# Varying a helical minibinder against a DUF4919 protein

Our target was a DUF4919 domain-containing protein from Chloroflexota, possibly represented here by just one domain.

Target sequence: MNREEFLALAQAAFENPEEADFVVLRQAYVESDIYEPTAHYSYHKLMGQTNSATSFEEVAQMCEHLLEANPMDLEVRMLLDYVYSQLEQHDLAAMHHAFVEGMLRAIFNSGDGRSIGSAWEVVAVAEEYTLLSVMGLRLQRQALVEEDGVFYDVLSVMPRTSDNEADILELYFDITAPFNYLRNNLL

Starting binder: MTEEEKEREEERYFFAHMIRYARGALKMIKELAEERGSPNPEEFVRAAEKALKLDEEENERLAQ

Backbone model:
């Protein structure tokens, strides 16, 4: 799918997220001309790149510009949901919120995250850490595992409210798409 | 930034952004587990629900 076709598909999903198929949209993204999984932002990176005088309006403009280049950046949309809420633009905030929830549901629908055979499929490594944040989990350890050409991140996590090592769980993420992108573009 | 400063910043980020998605995410995981006929991941879900409930109560107190 070329850039213009993908951007139109993503815009349609944004305008009507309850009818969008986010599984299809995420696959289209990986196969698109704009797929660049290493360029996804995190909240810390976004806020660290602004100065102390940056207004909510300026943050919104920056995020909207980033979405023009990559409408699939999950944390940029999460920040816009927050920023538009602070600016009392609640309809826009709700649209970004619904888009993010569609993306999360697509991840959770790909597996149960409890084993290598039922790993959560991500389109960017940043999505793994976003999920930990959303579920209130802290990362303890991480390992890369390869099996039959499929690449996994195995994250040992615990609830952020716990200091008990008995509470550690392992979550499995299929990172094949972003991993292959990195290998194919290291020429 | 120190490790303690990173932890405080992550907590602020959670309260500002992530808590808005947390209950919906747990609901999705539970619904999908039921559809698959999988056992609920009771220990994980219970711990996450407890942490979320405490965070929501703190959020409500701060909003008053």
């Amino acid at each position: 799918m070329n850039r213009e076709e993908f951007l139109a598909l993503a815009q349609a999903a944004f305008e009507n997220p309850e009818e969008a198929d986010f599984v299809v949209l995420r696959q289209a993204y990986v196969e698109s001309d704009i797929y660049e999984p290493t360029a996804h932002y995190s909240y810390h990176k976004l806020m660290g790149q602004t100065n102390s005088a940056t207004s909510f309006e300026e943050v919104a403009q920056m995020c909207e510009h980033l979405l023009e280049a990559n409408p699939m950046d999950l944390e940029v949309r999460m920040l816009l949901d927050y920023v538009y809420s602070q600016l009392e633009q609640h309809d826009l905030a709700a649209m970004h919120h619904a888009f993010v929830e569609g993306m999360l549901r697509a991840i959770f629908n790909s597996g149960d995250g409890r084993s290598i055979g039922s790993a959560w499929e991500v389109v960017a490594v940043a999505e793994e850490y976003t999920l930990l944040s959303v579920m209130g989990l802290r990362l303890q350890r991480q390992a890369l595992v390869e099996e039959d050409g499929v690449f996994y991140d195995v994250l040992s996590v615990m609830p952020r409210t716990s200091d008990n090592e008995a509470d550690i769980l392992e979550l499995y993420f299929d990172i094949t798409a972003p991993f292959n992108y990195l290998r194919n573009n290291l020429l | 930034m120190t490790e303690e400063e990173k932890e405080r910043e992550e907590e602020r980020y959670f309260f500002a952004h992530m808590i808005r998605y947390a209950r919906g995410a747990l609901k999705m995981i539970k619904e999908l587990a039921e559809e698959r006929g999988s056992p609920n991941p009771e220990e994980f879900v219970r711990a996450a629900e407890k942490a979320l409930k405490l965070d929501e109560e703190e959020n409500e107190r701060l909003a008053q």

The site spanned helices, strands and loops. The target offered nonpolar surface at M78, V100, F108, V134 and L169, alongside charged residues such as D81, R114, R160 and D167, and the binder laid two helices across it.

All structures and effects on binding came from computational prediction, with nothing measured. Each candidate was made from, and compared with, the best design so far, the incumbent.

## 1. R36F and A47F

The binder's R36, in the first helix, hydrogen-bonded to the target backbone at F108, N109 and G111, while A47, in the second, rested on target P159. Changing both to phenylalanine was predicted to be severely damaging. No reliable pose emerged. Lost hydrogen bonds or crowding could have been responsible, but neither mutation was tested alone.

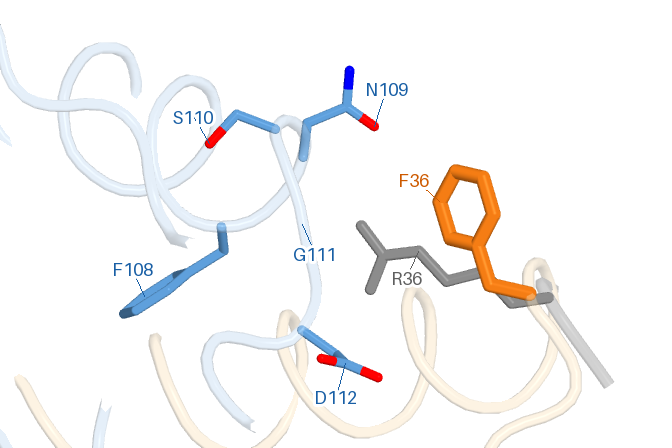
R36F overlaid on the earlier pose near target F108, N109 and G111, with the old side chain gray, the new one orange and target residues blue. These views use one predicted model apiece and draw its polar contacts as dashes; some don't hold up in repeat predictions, and the text doesn't count them.

## 2. A22I

In the binder's first helix, A22 only grazed target V134. Isoleucine here was predicted to be deleterious. The complex could not be modelled with confidence, so no contacts explained the result.

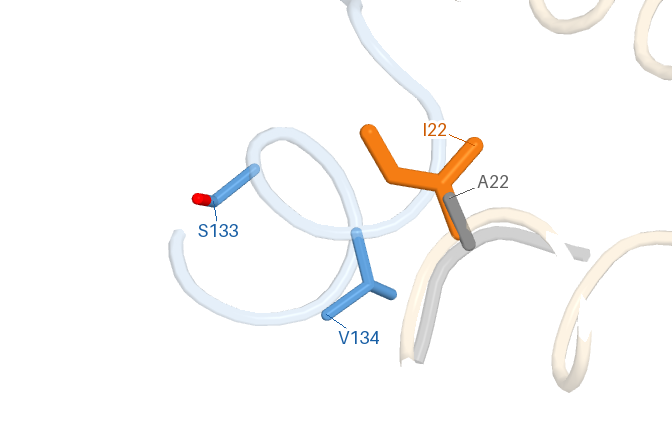
A22I beside target S133 and V134.

## 3. A22P

The same alanine beside target V134 became proline, a mutation predicted to be strongly deleterious. Again the placement was uncertain. Proline lacks the backbone hydrogen that a helix relies on, so it probably disturbed the helix itself.

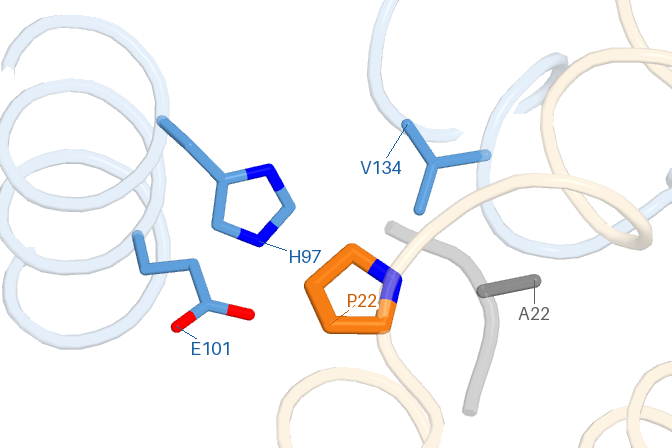
A22P overlaid on the earlier pose near target H97, E101 and V134.

## 4. Y21R

The binder's Y21, in the first helix, nestled among target M78, H97, V100, E101, L104 and V134 and hydrogen-bonded to D81. Arginine was predicted to be highly damaging, leaving the starting design as incumbent. There was no trustworthy pose, but burying a charge in this largely nonpolar pocket was a likely cost.

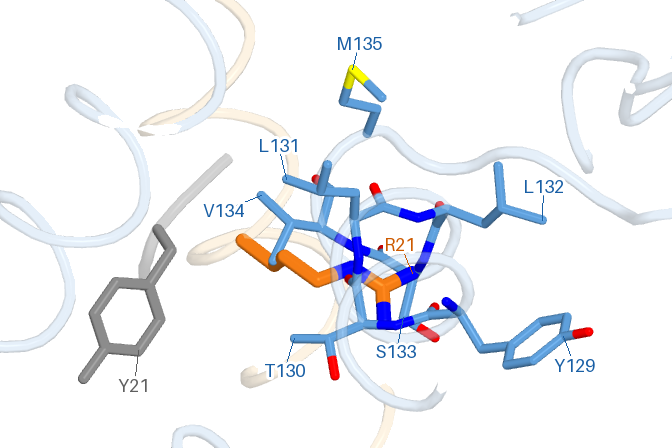
Y21R overlaid on the earlier pose near target S133, V134 and M135.

## 5. F44L

On the second helix, the binder's F44 lay against target M135, L137 and L169. Leucine was predicted to be strongly beneficial, and this candidate became the incumbent. L44 contacted target W120, L169 and L171, while binder E43 and K50 gained salt bridges to target R114 and D167, respectively. A smaller hydrophobic side chain may have let the helix settle more comfortably.

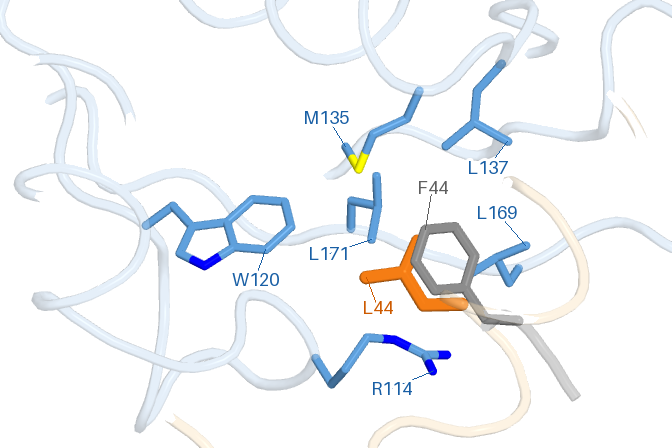
F44L among target W120, M135, L137, L169 and L171.

## 6. A22I with L44 present

In this incumbent, A22 still just brushed target V134. Once more, isoleucine was predicted to be deleterious, and it was dropped. It reached target V134 and M135, but binder F14 lost target S133, and binder H17 traded target Y43 and L79 for D81. Branching so near the backbone may have nudged the helix out of place.

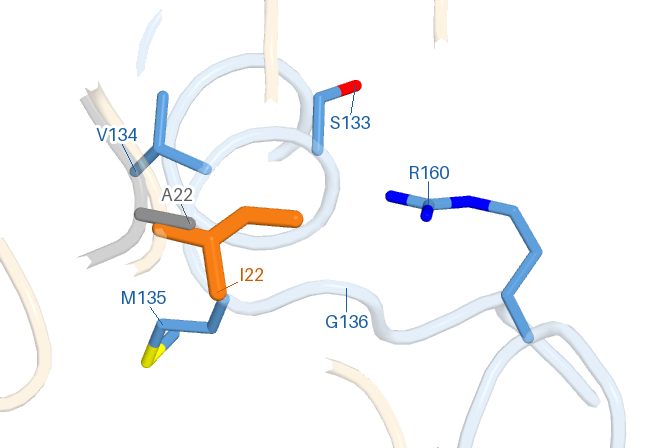
A22I near target V134, M135 and R160.

## 7. F14K

The binder's F14, in the first helix, leaned on target S133. Lysine was predicted to be neutral and was not retained. K14 touched target Y43 and formed a salt bridge with E75, perhaps just offsetting the loss of the ring.

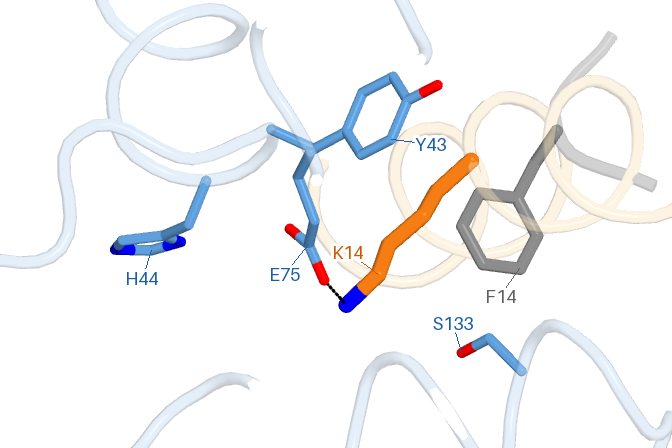
F14K with target Y43, E75 and S133.

## 8. R36M

The binder's R36 now hydrogen-bonded to the target backbone at F108 and G111. Replacing it with methionine was predicted to be damaging, so arginine stayed. M36 lay against target N109 and D112, and binder M18 lost contact with target S133 and V134. Nonpolar contact apparently could not substitute for arginine's hydrogen bonds.

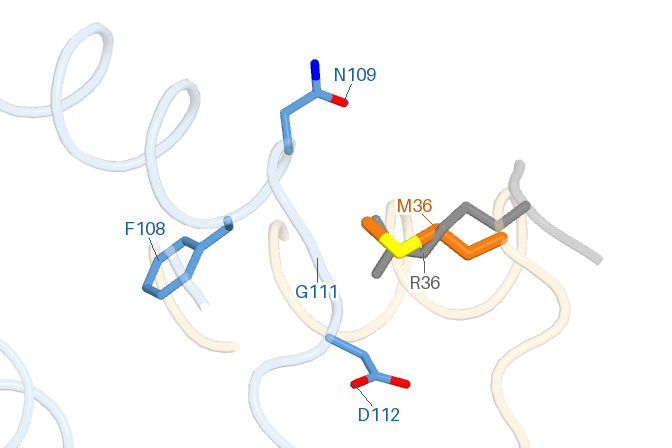
R36M beside target F108, N109, G111 and D112.

## 9. A22Q

This candidate put glutamine in place of the binder's A22, which scarcely met target V134. The mutation was predicted to be advantageous and was carried forward. Q22 contacted target V134 and G136 and hydrogen-bonded to R160, while contacts earlier in the helix rearranged. Unlike isoleucine, glutamine is slender near the backbone and has a polar tip, which plausibly suited this spot.

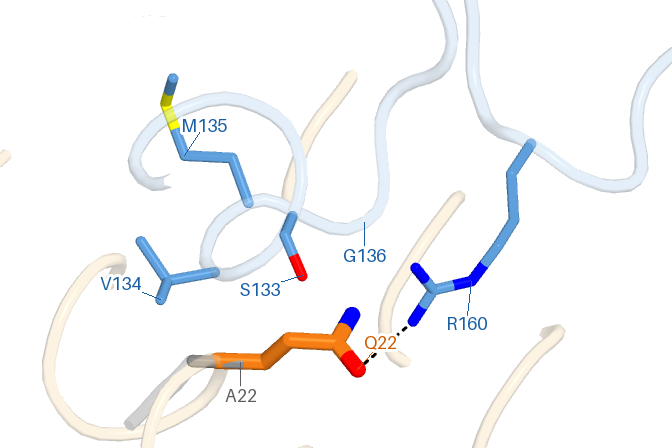
A22Q with target V134, G136 and R160.

## 10. P41L

Near the start of the second helix, the binder's P41 had no consistent target partner. Leucine was predicted to be beneficial, giving a new incumbent. L41 rested on target D112, and the backbone of binder N40 gained a hydrogen bond to target R114, although binder L44 lost target L169. Either the added contact or the release of proline's backbone constraint may have helped.

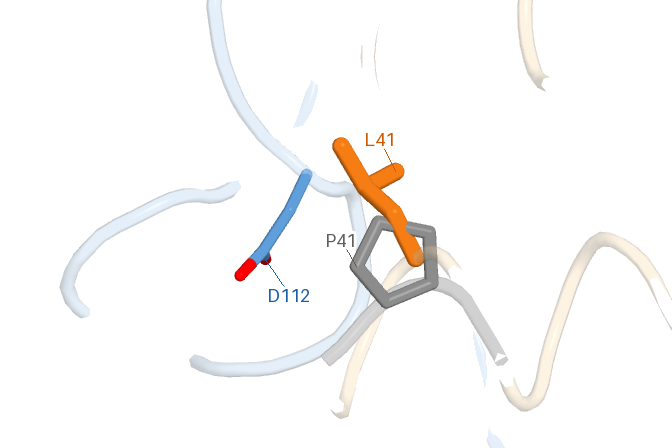
P41L beside target D112.

## 11. E10I

Early in the first helix, the binder's E10 made only glancing contact with target Y82. Isoleucine was predicted to be tolerated, without a gain, and the incumbent stood. I10 met target M47, a contact perhaps too peripheral to matter.

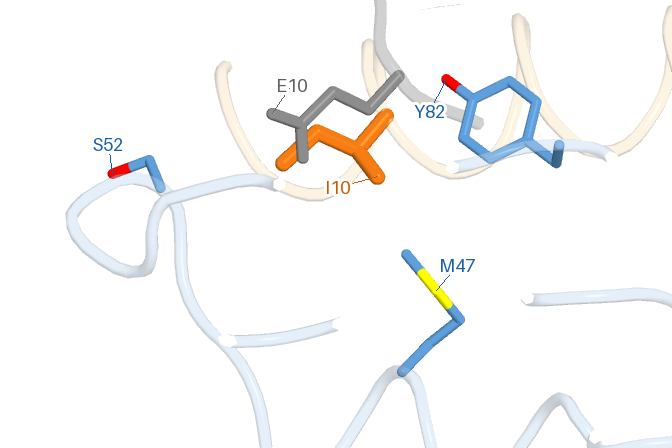
E10I near target M47, S52 and Y82.

## 12. Y13K and A47V

Here each binder helix carried a mutation: Y13 had touched target Y82, and A47 target L169. Together, lysine and valine were predicted to be advantageous, and both entered the incumbent. K13 still touched Y82, while V47 spanned target P159 and L169. Binder L44 regained L169, and binder R46 formed a salt bridge with target D167. Fuller packing against the strands was a plausible reason, but neither mutation could be credited separately.

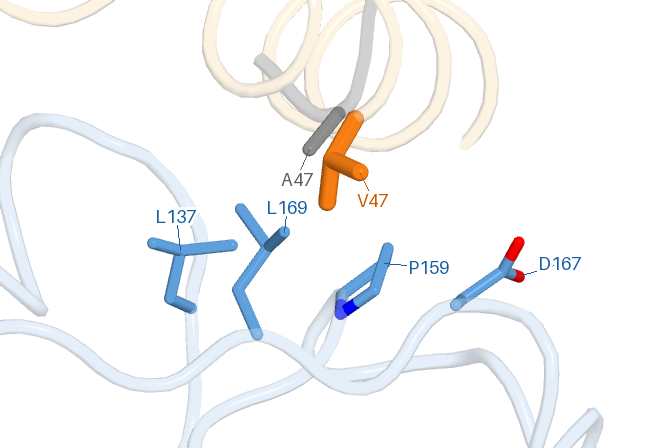
A47V among target L137, P159, D167 and L169.

## 13. L44V

The binder's L44 sat against target W120 and L169. Shortening it to valine was predicted to be neutral, so leucine remained. V44 touched target R114 instead. Binder E43 lost its salt bridge to R114, while binder E31 gained one to target R105, changes that may have balanced out.

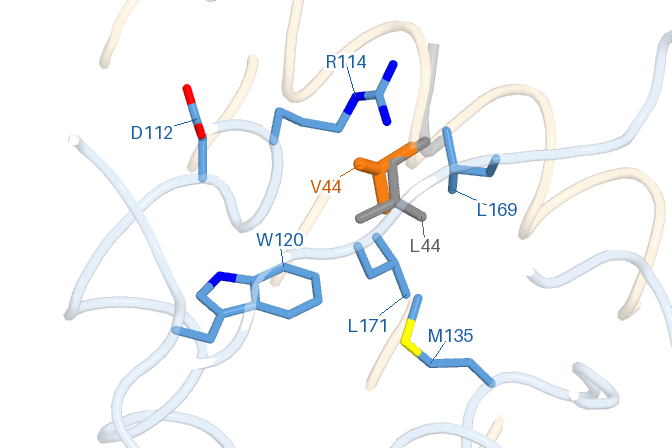
L44V with target R114, W120 and L169.

## 14. R36Y and A51S

The binder's R36 held the target backbone at N109 and G111, and A51, in the second helix, lay on target G136 and P159. Tyrosine and serine at these positions were jointly predicted to be deleterious and were not kept. Y36 hydrogen-bonded to target R105 and N109, but S51 made only faint contacts. The pose shifted, taking binder K13 and F14 off target Y82. That movement may have outweighed the new bonds, and either mutation could have caused it.

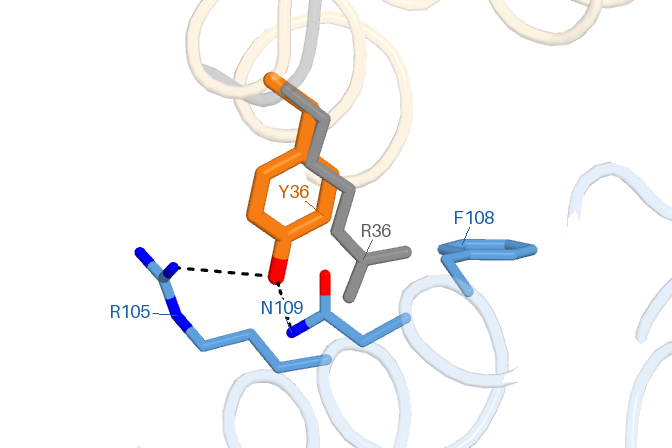
R36Y near target R105, F108 and N109, with the old binder overlaid on the new pose.

## 15. Y21M

The binder's Y21 filled the pocket lined by target M78, H97, V100 and V134, with hydrogen bonds to D81 and H97. Methionine was predicted to be tolerated but no improvement, and tyrosine stayed. M21 kept contact with H97, V100 and V134 without those bonds. Together with the arginine result, this suggested that uncharged, hydrophobic bulk mattered more than the hydroxyl.

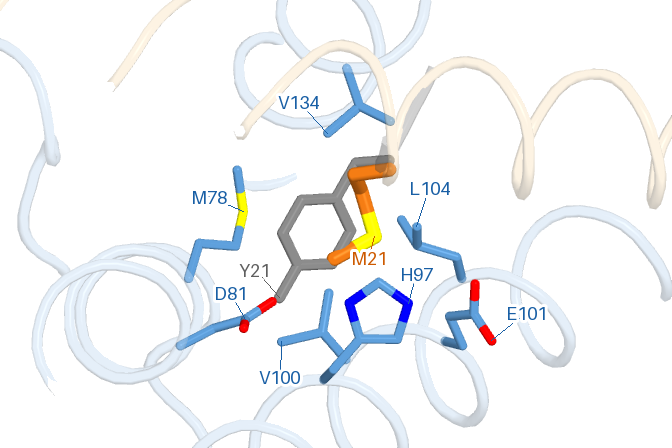
Y21M among target M78, D81, H97, V100 and V134.

## What the predictions favored

The best design combined Y13K, A22Q, P41L, F44L and A47V, and was predicted to bind far better than the start, with a confidently modelled interface.

Final binder: MTEEEKEREEERKFFAHMIRYQRGALKMIKELAEERGSPNLEELVRVAEKALKLDEEENERLAQ

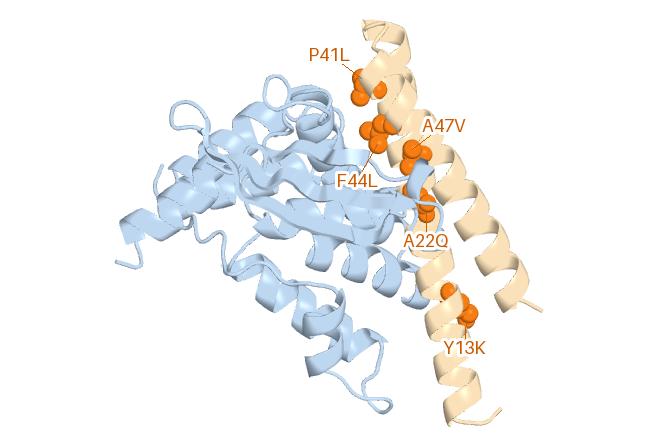
The final complex, with the target pale blue, the binder pale orange and side chains that differ from the start as orange spheres.

So what did this target ask of a binder? On the first helix, the predictions favored tyrosine or methionine at position 21, glutamine at 22 reaching target R160, and arginine at 36 bonding to the target backbone. Binder A25, M28, I29 and L32 covered target F108, although they were never varied.

On the second helix, they favored aliphatic side chains: leucine at 41, leucine or valine over phenylalanine at 44, and valine at 47, tested only alongside lysine at 13. Around these, binder E43 paired with target R114, binder R46 and K50 with target D167, and binder D55 with target R160.

Binder positions 10 and 14 each tolerated a very different side chain. The predictions argued against proline or isoleucine at 22, arginine at 21 and methionine at 36, and against both double mutations that put an aromatic ring at 36.